The target is an HTH luxR-type domain-containing protein from Alteromonadaceae.

Target sequence: MSTVNDNSTEKCVSALSKREHQVMEYVVMGLSNKLIARELFLTERTIKFHCSNIYRKLCIKNRASLALFAKQSGLITGAERAA

Starting binder: SRRLRRRAKRVIRALIPIIEELIEAVADVDEEEGAKFEADKRQLERVAKADLSARQLADVAGDELAYLGTYPLVRGRVARLRPRHDVLQAEVDQ

Predicted complex (target, then binder):
């Protein structure tokens, strides 16, 4: 059985910076960019910048795709916490 | 520590003139972009005065350096500030 997709997923997630990983966790939890910006003492533009980097590094298109990616992967940030 | 917090606030304050250069660059060209940079500046001013830990301040400074580093106009200034931030971040992470 091939684990190429799982291995690629772990490599992509490990390419995230510490802060990008933190931002990704908030996105998966369902927080808006406004709320994430408040939590991290940033503006929404800086959050959008981090999200853009996350999408690029994970090879996904947008926020909705990130949420789906987390559900399907199960391994990114404890995706079951999305409940 | 208070010394690390003070150093972190100095890095935060050093970002303000960099944002001001971006504001000037768009002043007569793109009013909406200028307003968004003004909001970025105001946020950093609030952060510099806020009762935040050295770690929180260093994290904000690192995020803003990464973000501002995407603008060619200020890339050199960002690059010159980054080593000061990296030393601070390493000490905070201990």
């Amino acid at each position: 059985m091939s684990t190429v997709n799982d291995n690629s997923t772990e490599k992509c997630v490990s390419a995230l910076s510490k802060r990008e990983h933190q931002v990704m966790e908030y996105v998966v939890m369902g927080l808006s960019n406004k709320l994430i910006a408040r939590e991290l003492f940033l503006t929404e533009r800086t959050i959008k910048f981090h999200c853009s980097n996350i999408y690029r590094k994970l090879c996904i298109k947008n926020r909705a795709s990130l949420a789906l990616f987390a559900k399907q992967s199960g391994l990114i940030t404890g995706a079951e916490r999305a409940a | 520590s208070r010394r690390l917090r003070r150093r972190a606030k100095r890095v935060i304050r050093a970002l303000i003139p960099i944002i001001e250069e971006l504001i000037e660059a768009v002043a007569d060209v793109d009013e909406e972009e200028g307003a968004k940079f003004e909001a970025d500046k105001r946020q950093l001013e609030r952060v510099a005065k806020a009762d935040l830990s050295a770690r929180q301040l260093a994290d904000v400074a690192g995020d803003e350096l990464a973000y501002l580093g995407t603008y060619p106009l200020v890339r050199g200034r960002v690059a010159r500030l980054r080593p000061r931030h990296d030393v601070l971040q390493a000490e905070v992470d201990q």

All structures and effects described here are computed predictions, judged at the binding interface rather than measured.

## Mutant 1

With the binder substitutions Ala14 to Ser, Asp63 to Ser and Glu64 to Val, the predicted complex seems far more loosely bound. Originally, Asp63 forms a salt bridge with target Arg19 and a hydrogen bond with target His50, Glu64 hydrogen-bonds to target Thr46, and Ala14 makes no lasting contact. The mutant cannot be placed reliably, so its contacts are unknown. The starting binder remains the current lead.

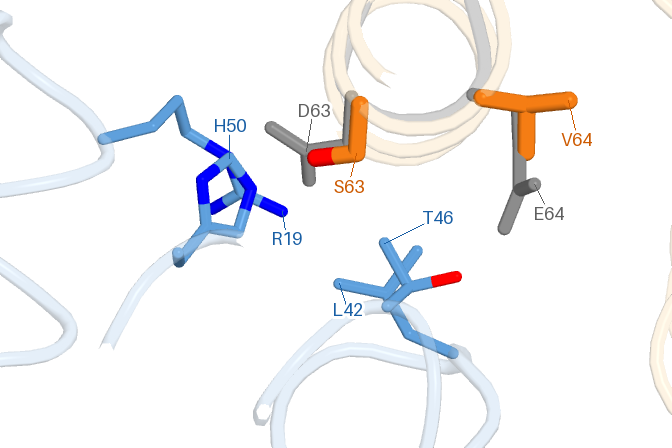
Asp63 to Ser and Glu64 to Val overlaid on the earlier pose, with old side chains gray, new ones orange, and target Arg19, Leu42, Thr46 and His50 blue. The close-ups each come from a single predicted structure, whose polar contacts are dashed; the text follows the consensus of the predictions, so the two can differ.

## Mutant 2

Introduced together, Asp59 to Asn, Glu64 to Ala and Leu73 to Ile are a predicted setback for binding. Asn59 still rests against target Arg19 but lacks the charge for a salt bridge, a plausible cost. Ala64 loses target Thr46, and binder Val60 slips off target Phe41. Position 73 stays out of contact.

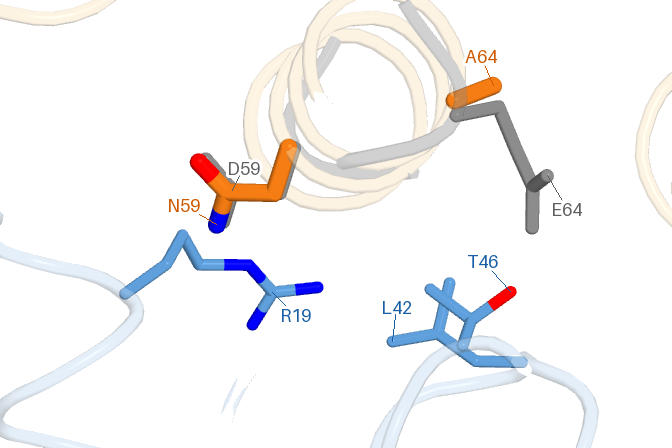
Asp59 to Asn and Glu64 to Ala, with target Arg19, Leu42 and Thr46.

## Mutant 3

The model says Gln43 to Asn with Tyr67 to Phe strengthens the interface. The shorter Asn43 keeps the hydrogen bond to the backbone of target Phe41 while no longer packing against that residue. Phe67 gives up a hydrogen bond to target Arg45 but still lies against it and Phe49. Binder Asp40 gains a salt bridge to that arginine, which may repay the loss. This mutant becomes the current lead.

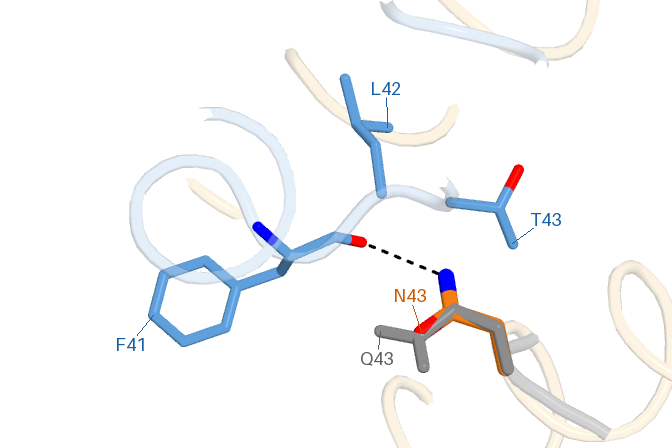
Gln43 to Asn, with target Phe41, Leu42 and Thr43.

## Mutant 4

If Glu33 to Lys and Asn43 to Gln are applied, binding is expected to fall sharply. No dependable pose emerges. Gln43 was already compatible with docking in the starting binder, so suspicion falls on Lys33, which replaces a salt bridge partner of target Arg45 with a like charge.

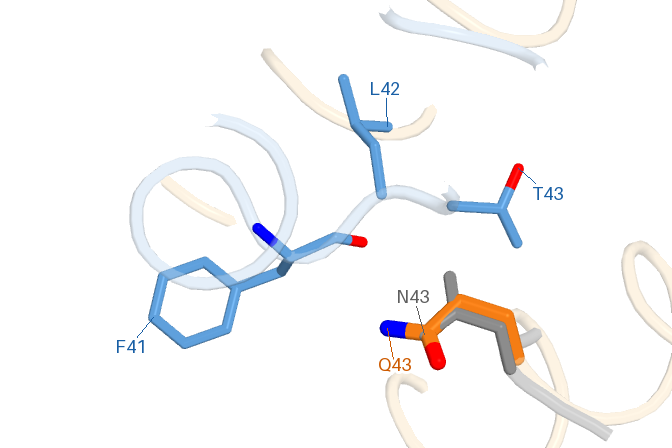
Asn43 to Gln, with target Phe41, Leu42 and Thr43.

## Mutant 5

Taken together, Asp40 to Trp and Asp63 to Gln appear to strongly disfavor predicted binding. The aspartates pair with target Arg45 and Arg19, respectively. Removing both charges, and adding a bulky ring, could explain why the mutant finds no convincing placement.

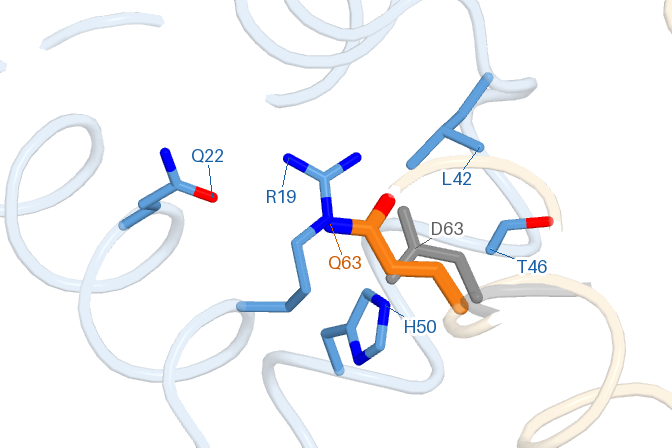
Asp63 to Gln overlaid on the earlier pose, with target Arg19, Leu42 and His50.

## Mutant 6

I'd call Asp59 to Asn with Asp63 to Ser a heavy loser for predicted binding. Ser63 keeps the hydrogen bond to target His50 but lets go of Arg19, which Asn59 only grazes. Binder Gln89 picks up a hydrogen bond to that arginine, apparently a poor substitute for nearby negative charge. Binder Tyr71 also loses its hydrogen bond to target Arg45.

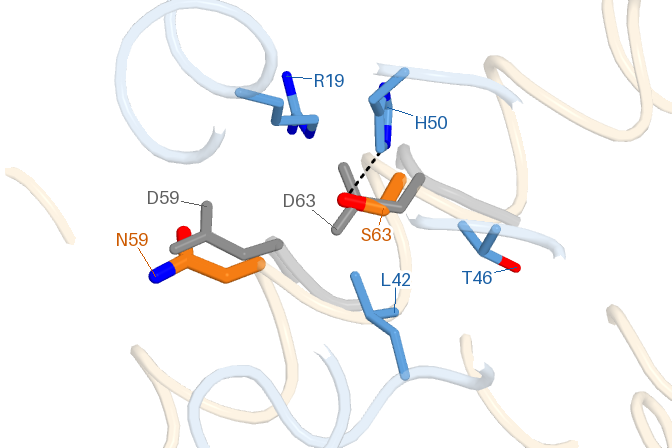
Asp63 to Ser and Asp59 to Asn, with target Arg19, Leu42 and His50.

## Mutant 7

With Arg42 to Glu, Glu64 to Met and Phe67 to Leu, the modelled complex seems more tightly bound. Leu67 covers target Arg45 and Phe49 as the ring did, so aromaticity looks unnecessary. Met64 merely brushes target Thr46, giving up a hydrogen bond, and binder position 42 has no stable contact before or after. The contacts do not explain the gain. All three substitutions pass into the current lead.

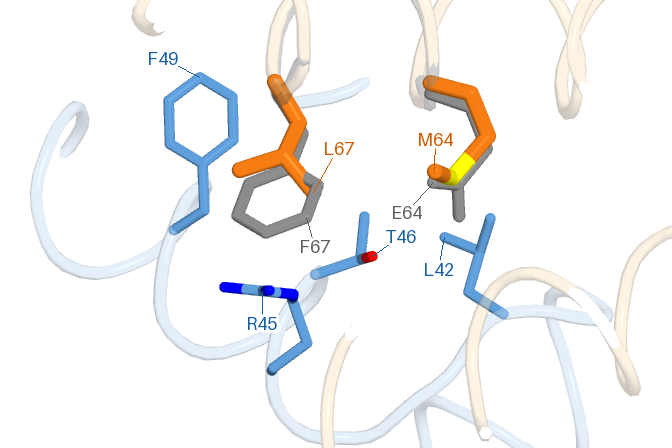
Phe67 to Leu and Glu64 to Met, with target Arg45, Thr46 and Phe49.

## Mutant 8

Introduced into this binder, Lys36 to Gln and Asp40 to Leu are a setback for computed binding. The leucine touches target Thr43 and Arg45 but cannot supply aspartate's hydrogen bond or salt bridge. Gln36 hardly reaches Arg45, which also loses its salt bridge with binder Glu33 and its packing with binder Phe37. The contacts around this arginine seem interdependent.

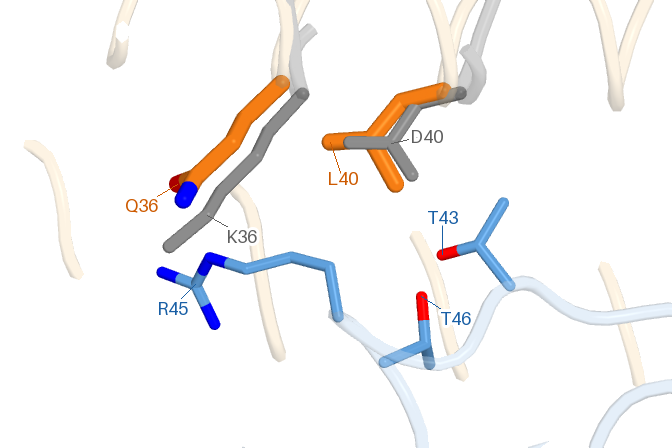
Asp40 to Leu and Lys36 to Gln, with target Thr43, Arg45 and Thr46.

## Mutant 9

The model says Lys36 to Asp, Asn43 to Met and Asp63 to Ser weaken the interface. Asp36 still leans on target Arg45, while Met43 trades the backbone hydrogen bond to target Phe41 for packing. Ser63 hydrogen-bonds to target Arg19 and His50 but forms no salt bridge. These losses probably outweigh a new hydrogen bond from binder Asp40 to target Thr46.

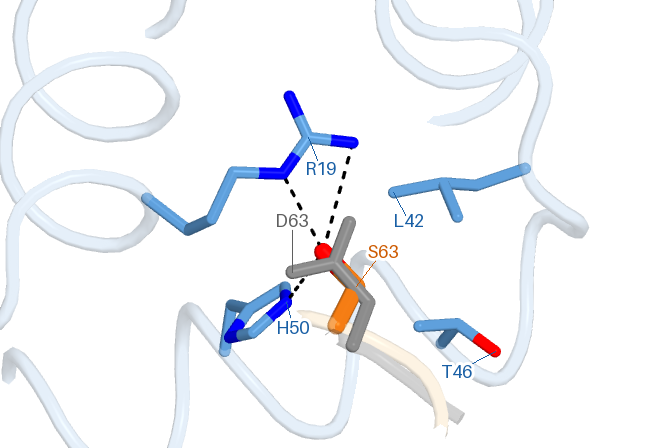
Asp63 to Ser, with target Arg19, Leu42, Thr46 and His50.

## Mutant 10

If Phe37 to Trp, Asp63 to Thr and Leu67 to Glu are applied, predicted binding drops steeply. The pose is uncertain, leaving only chemical inference: Thr63 lacks the charge that paired with target Arg19, and Glu67 puts a charge where leucine met the nonpolar ring of target Phe49. Trp37 also adds bulk beside target Arg45.

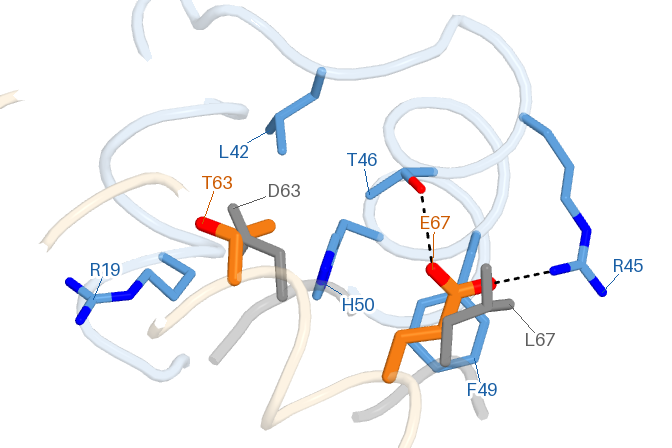
Asp63 to Thr and Leu67 to Glu, with target Arg19, Arg45, Phe49 and His50.

## Mutant 11

Taken as a pair, Glu33 to Lys and Lys36 to Tyr appear to disfavor binding in the model. Tyr36 preserves packing against target Arg45, but Lys33 loses the salt bridge and binder Asp40 no longer packs there. The charge reversal is the likelier cause, and new contact between binder Gln56 and target Phe41 does not compensate.

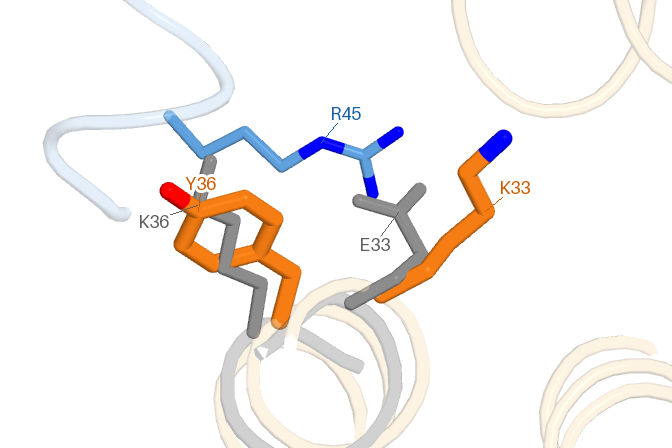
Lys36 to Tyr and Glu33 to Lys, with target Arg45.

## Mutant 12

I'd call Glu33 to Tyr, Leu52 to Tyr and Tyr71 to Phe a major predicted loss. Tyr52 meets target Phe41 as leucine did. Tyr33 and Phe71, however, only skim target Arg45. Removing the carboxylate and hydroxyl that held this arginine probably accounts for much of the damage.

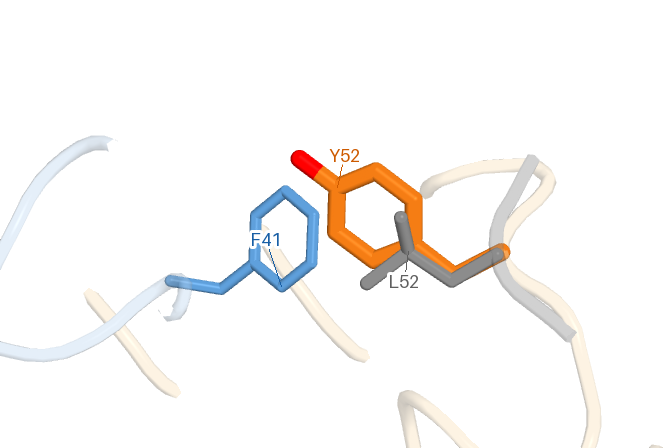
Leu52 to Tyr, with target Phe41.

## Mutant 13

With Glu33 to Gln, Leu52 to Arg and Leu67 to Phe, the predicted complex seems much looser. Gln33 reduces the salt bridge with target Arg45 to a hydrogen bond, and Arg52 keeps contact with target Phe41 but brings a charge to that nonpolar ring. Either could hurt. Phe67 adds contact with target Thr46, while binder Asp40 loses its packing against Arg45.

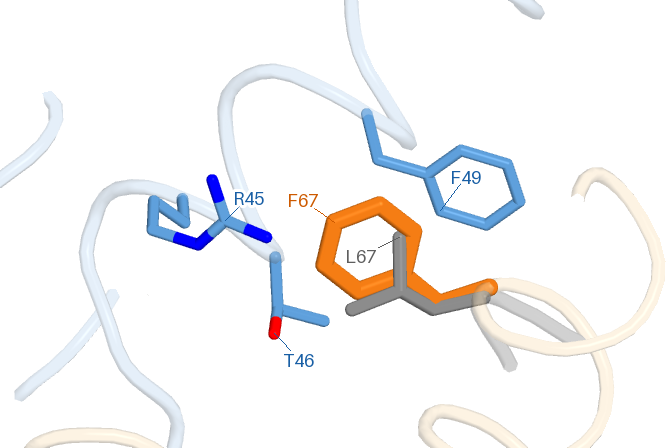
Leu67 to Phe, with target Arg45, Thr46 and Phe49.

## Mutant 14

Introduced together, Asp40 to Gln, Asp59 to Tyr and Asp63 to Lys are a severe predicted setback. No trustworthy pose results. Each aspartate formed a salt bridge with a target arginine, and Lys63 would probably repel Arg19, its predecessor's partner.

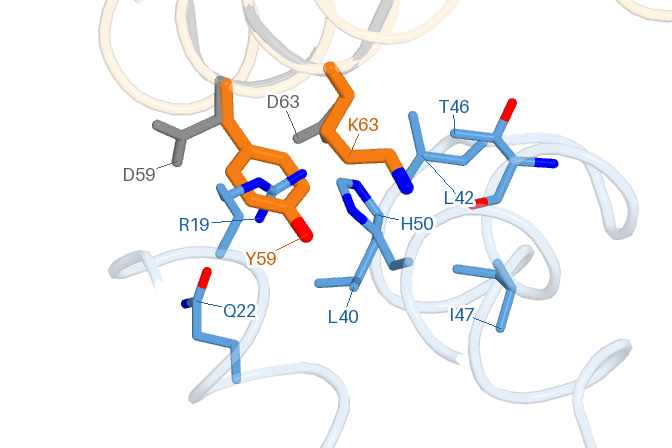
Asp63 to Lys and Asp59 to Tyr overlaid on the earlier pose, with target Arg19, Leu42 and His50.

## Mutant 15

The model says Ala39 to Val, Val60 to Leu and Asp63 to Asn greatly weaken the interface. The docking is unresolved. Asn63 has aspartate's shape without its charge, which may matter to target Arg19, but Leu60 could also crowd target Phe41 and Leu42, where valine fitted. Ala39 had only glancing contact with target Thr43.

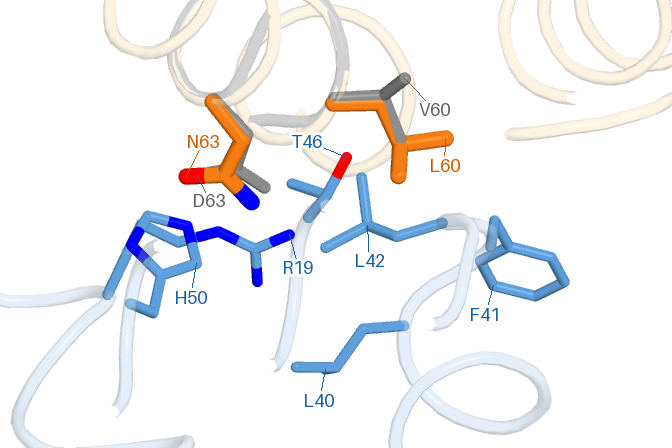
Asp63 to Asn and Val60 to Leu overlaid on the earlier pose, with target Arg19, Phe41, Leu42 and His50.

## Mutant 16

If Ala66 to Gly, Leu67 to Ala and Asp93 to Pro are applied, binding is expected to plunge. Gly66 scarcely reaches target Phe49, Ala67 keeps that contact but loses Arg45, and Pro93 drops a faint contact with target Lys18. Thinner packing is a likely cause, though glycine and proline may also destabilize their helices.

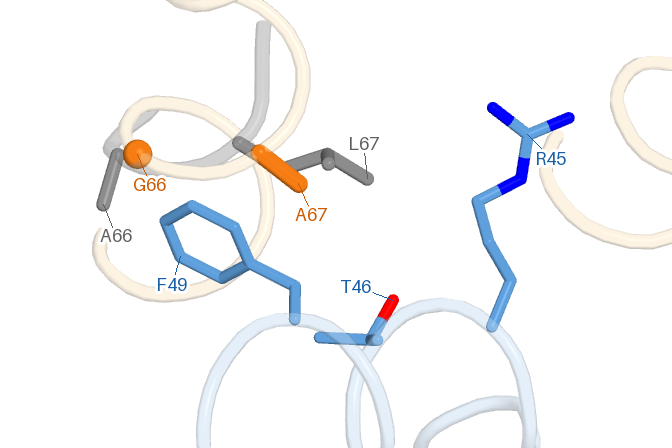
Leu67 to Ala and Ala66 to Gly, with target Arg45, Thr46 and Phe49.

## Mutant 17

Taken together, Gln56 to Ile, Asp63 to Gln and Ala66 to Phe appear highly unfavorable for modelled binding. The new contacts cannot be read with confidence. Gln56 had little hold on target Phe41, so likelier causes are the missing charge beside target Arg19 and a large ring where alanine met target Phe49.

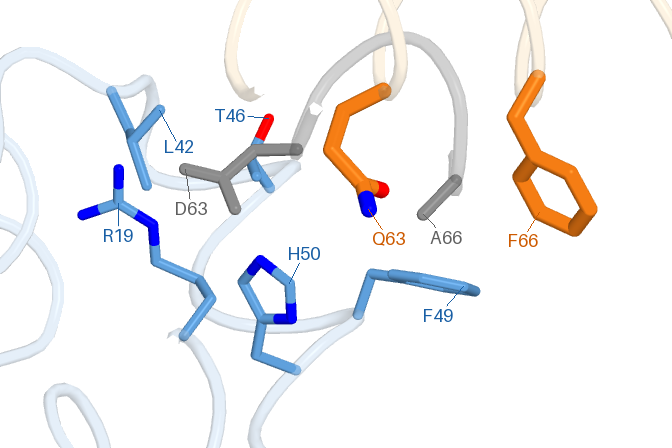
Asp63 to Gln and Ala66 to Phe, with target Arg19, Phe49 and His50.

## Mutant 18

I'd call Lys36 to Arg with Ala66 to Val neutral for predicted binding. Arg36 maintains packing against target Arg45 despite bringing a like charge close, Val66 maintains contact with target Phe49, and binder Gln56 settles against target Phe41. These modest enlargements seem tolerated together, but the current lead stays unchanged.

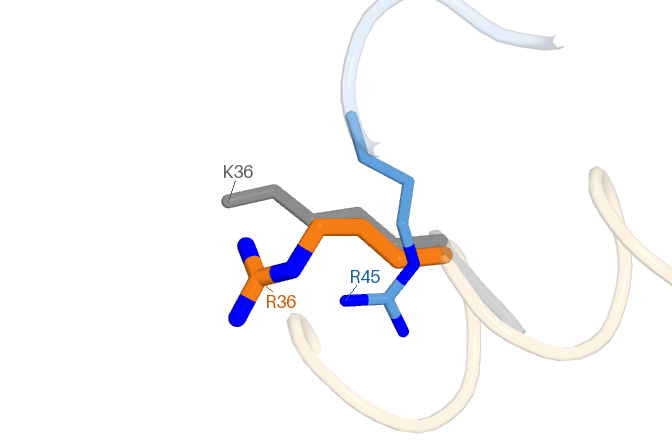
Lys36 to Arg, with target Arg45.

## Mutant 19

With Asn43 to Arg and Asp59 to Trp, the computed complex seems far more loosely bound. It has no well-defined pose. Asn43 hydrogen-bonded to the backbone of target Phe41 and Asp59 paired with target Arg19, and much larger side chains plausibly disrupt both sites.

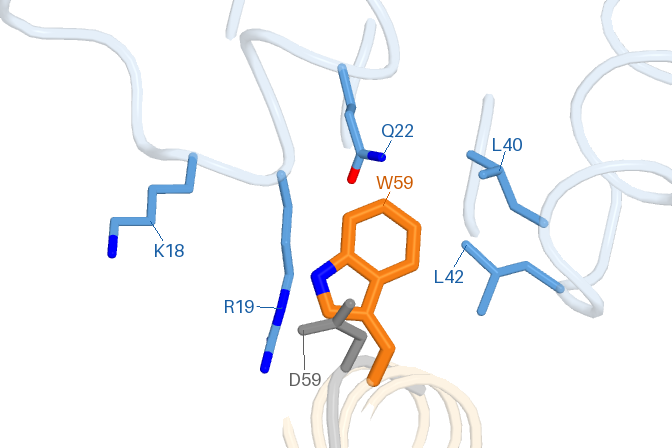
Asp59 to Trp, with target Lys18, Arg19, Gln22, Leu40 and Leu42.

## The final design

The best design is mutant 7, predicted to bind far better than the start, with a confidently modelled interface. It carries Arg42 to Glu, Gln43 to Asn, Glu64 to Met and Tyr67 to Leu, the last by way of Phe.

Final binder: SRRLRRRAKRVIRALIPIIEELIEAVADVDEEEGAKFEADKENLERVAKADLSARQLADVAGDMLALLGTYPLVRGRVARLRPRHDVLQAEVDQ

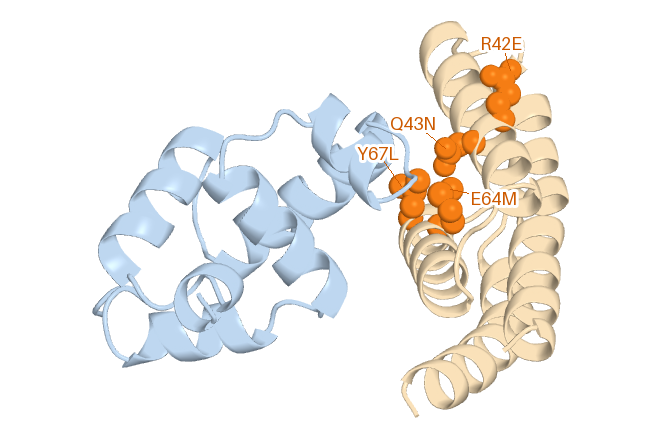
The whole final complex, with the target pale blue, the binder pale orange, and side chains that differ from the start as orange spheres.

## What this target wants

Substitutions always came in groups, so each position's role is an inference. Above all, the predictions favor acidic side chains facing the target's Arg19 and Arg45. Binder Asp59 and Asp63 pair with Arg19, and Asp63 also hydrogen-bonds to target His50. Binder Glu33 and Asp40 pair with Arg45, supported by the Tyr71 hydroxyl and by packing from Lys36 and Phe37. Every mutant that replaces one of these acids fares worse.

Beside these charges, the predictions favor compact, mostly nonpolar packing: binder Leu52 and Val60 against the target's Phe41 and Leu42 patch, and binder Ala66, Leu67 and Thr70 against target Phe49. A small amide at binder position 43 suits the backbone of target Phe41. There is some freedom, since the binder tolerates Arg36 with Val66 and can spare the original hydrogen bonds from positions 64 and 67.

The predictions argue against neutralizing or reversing the arginine-facing acids, placing charges at binder positions 52 or 67, shrinking 66 and 67 together, or putting large side chains at 43, 59 or 66.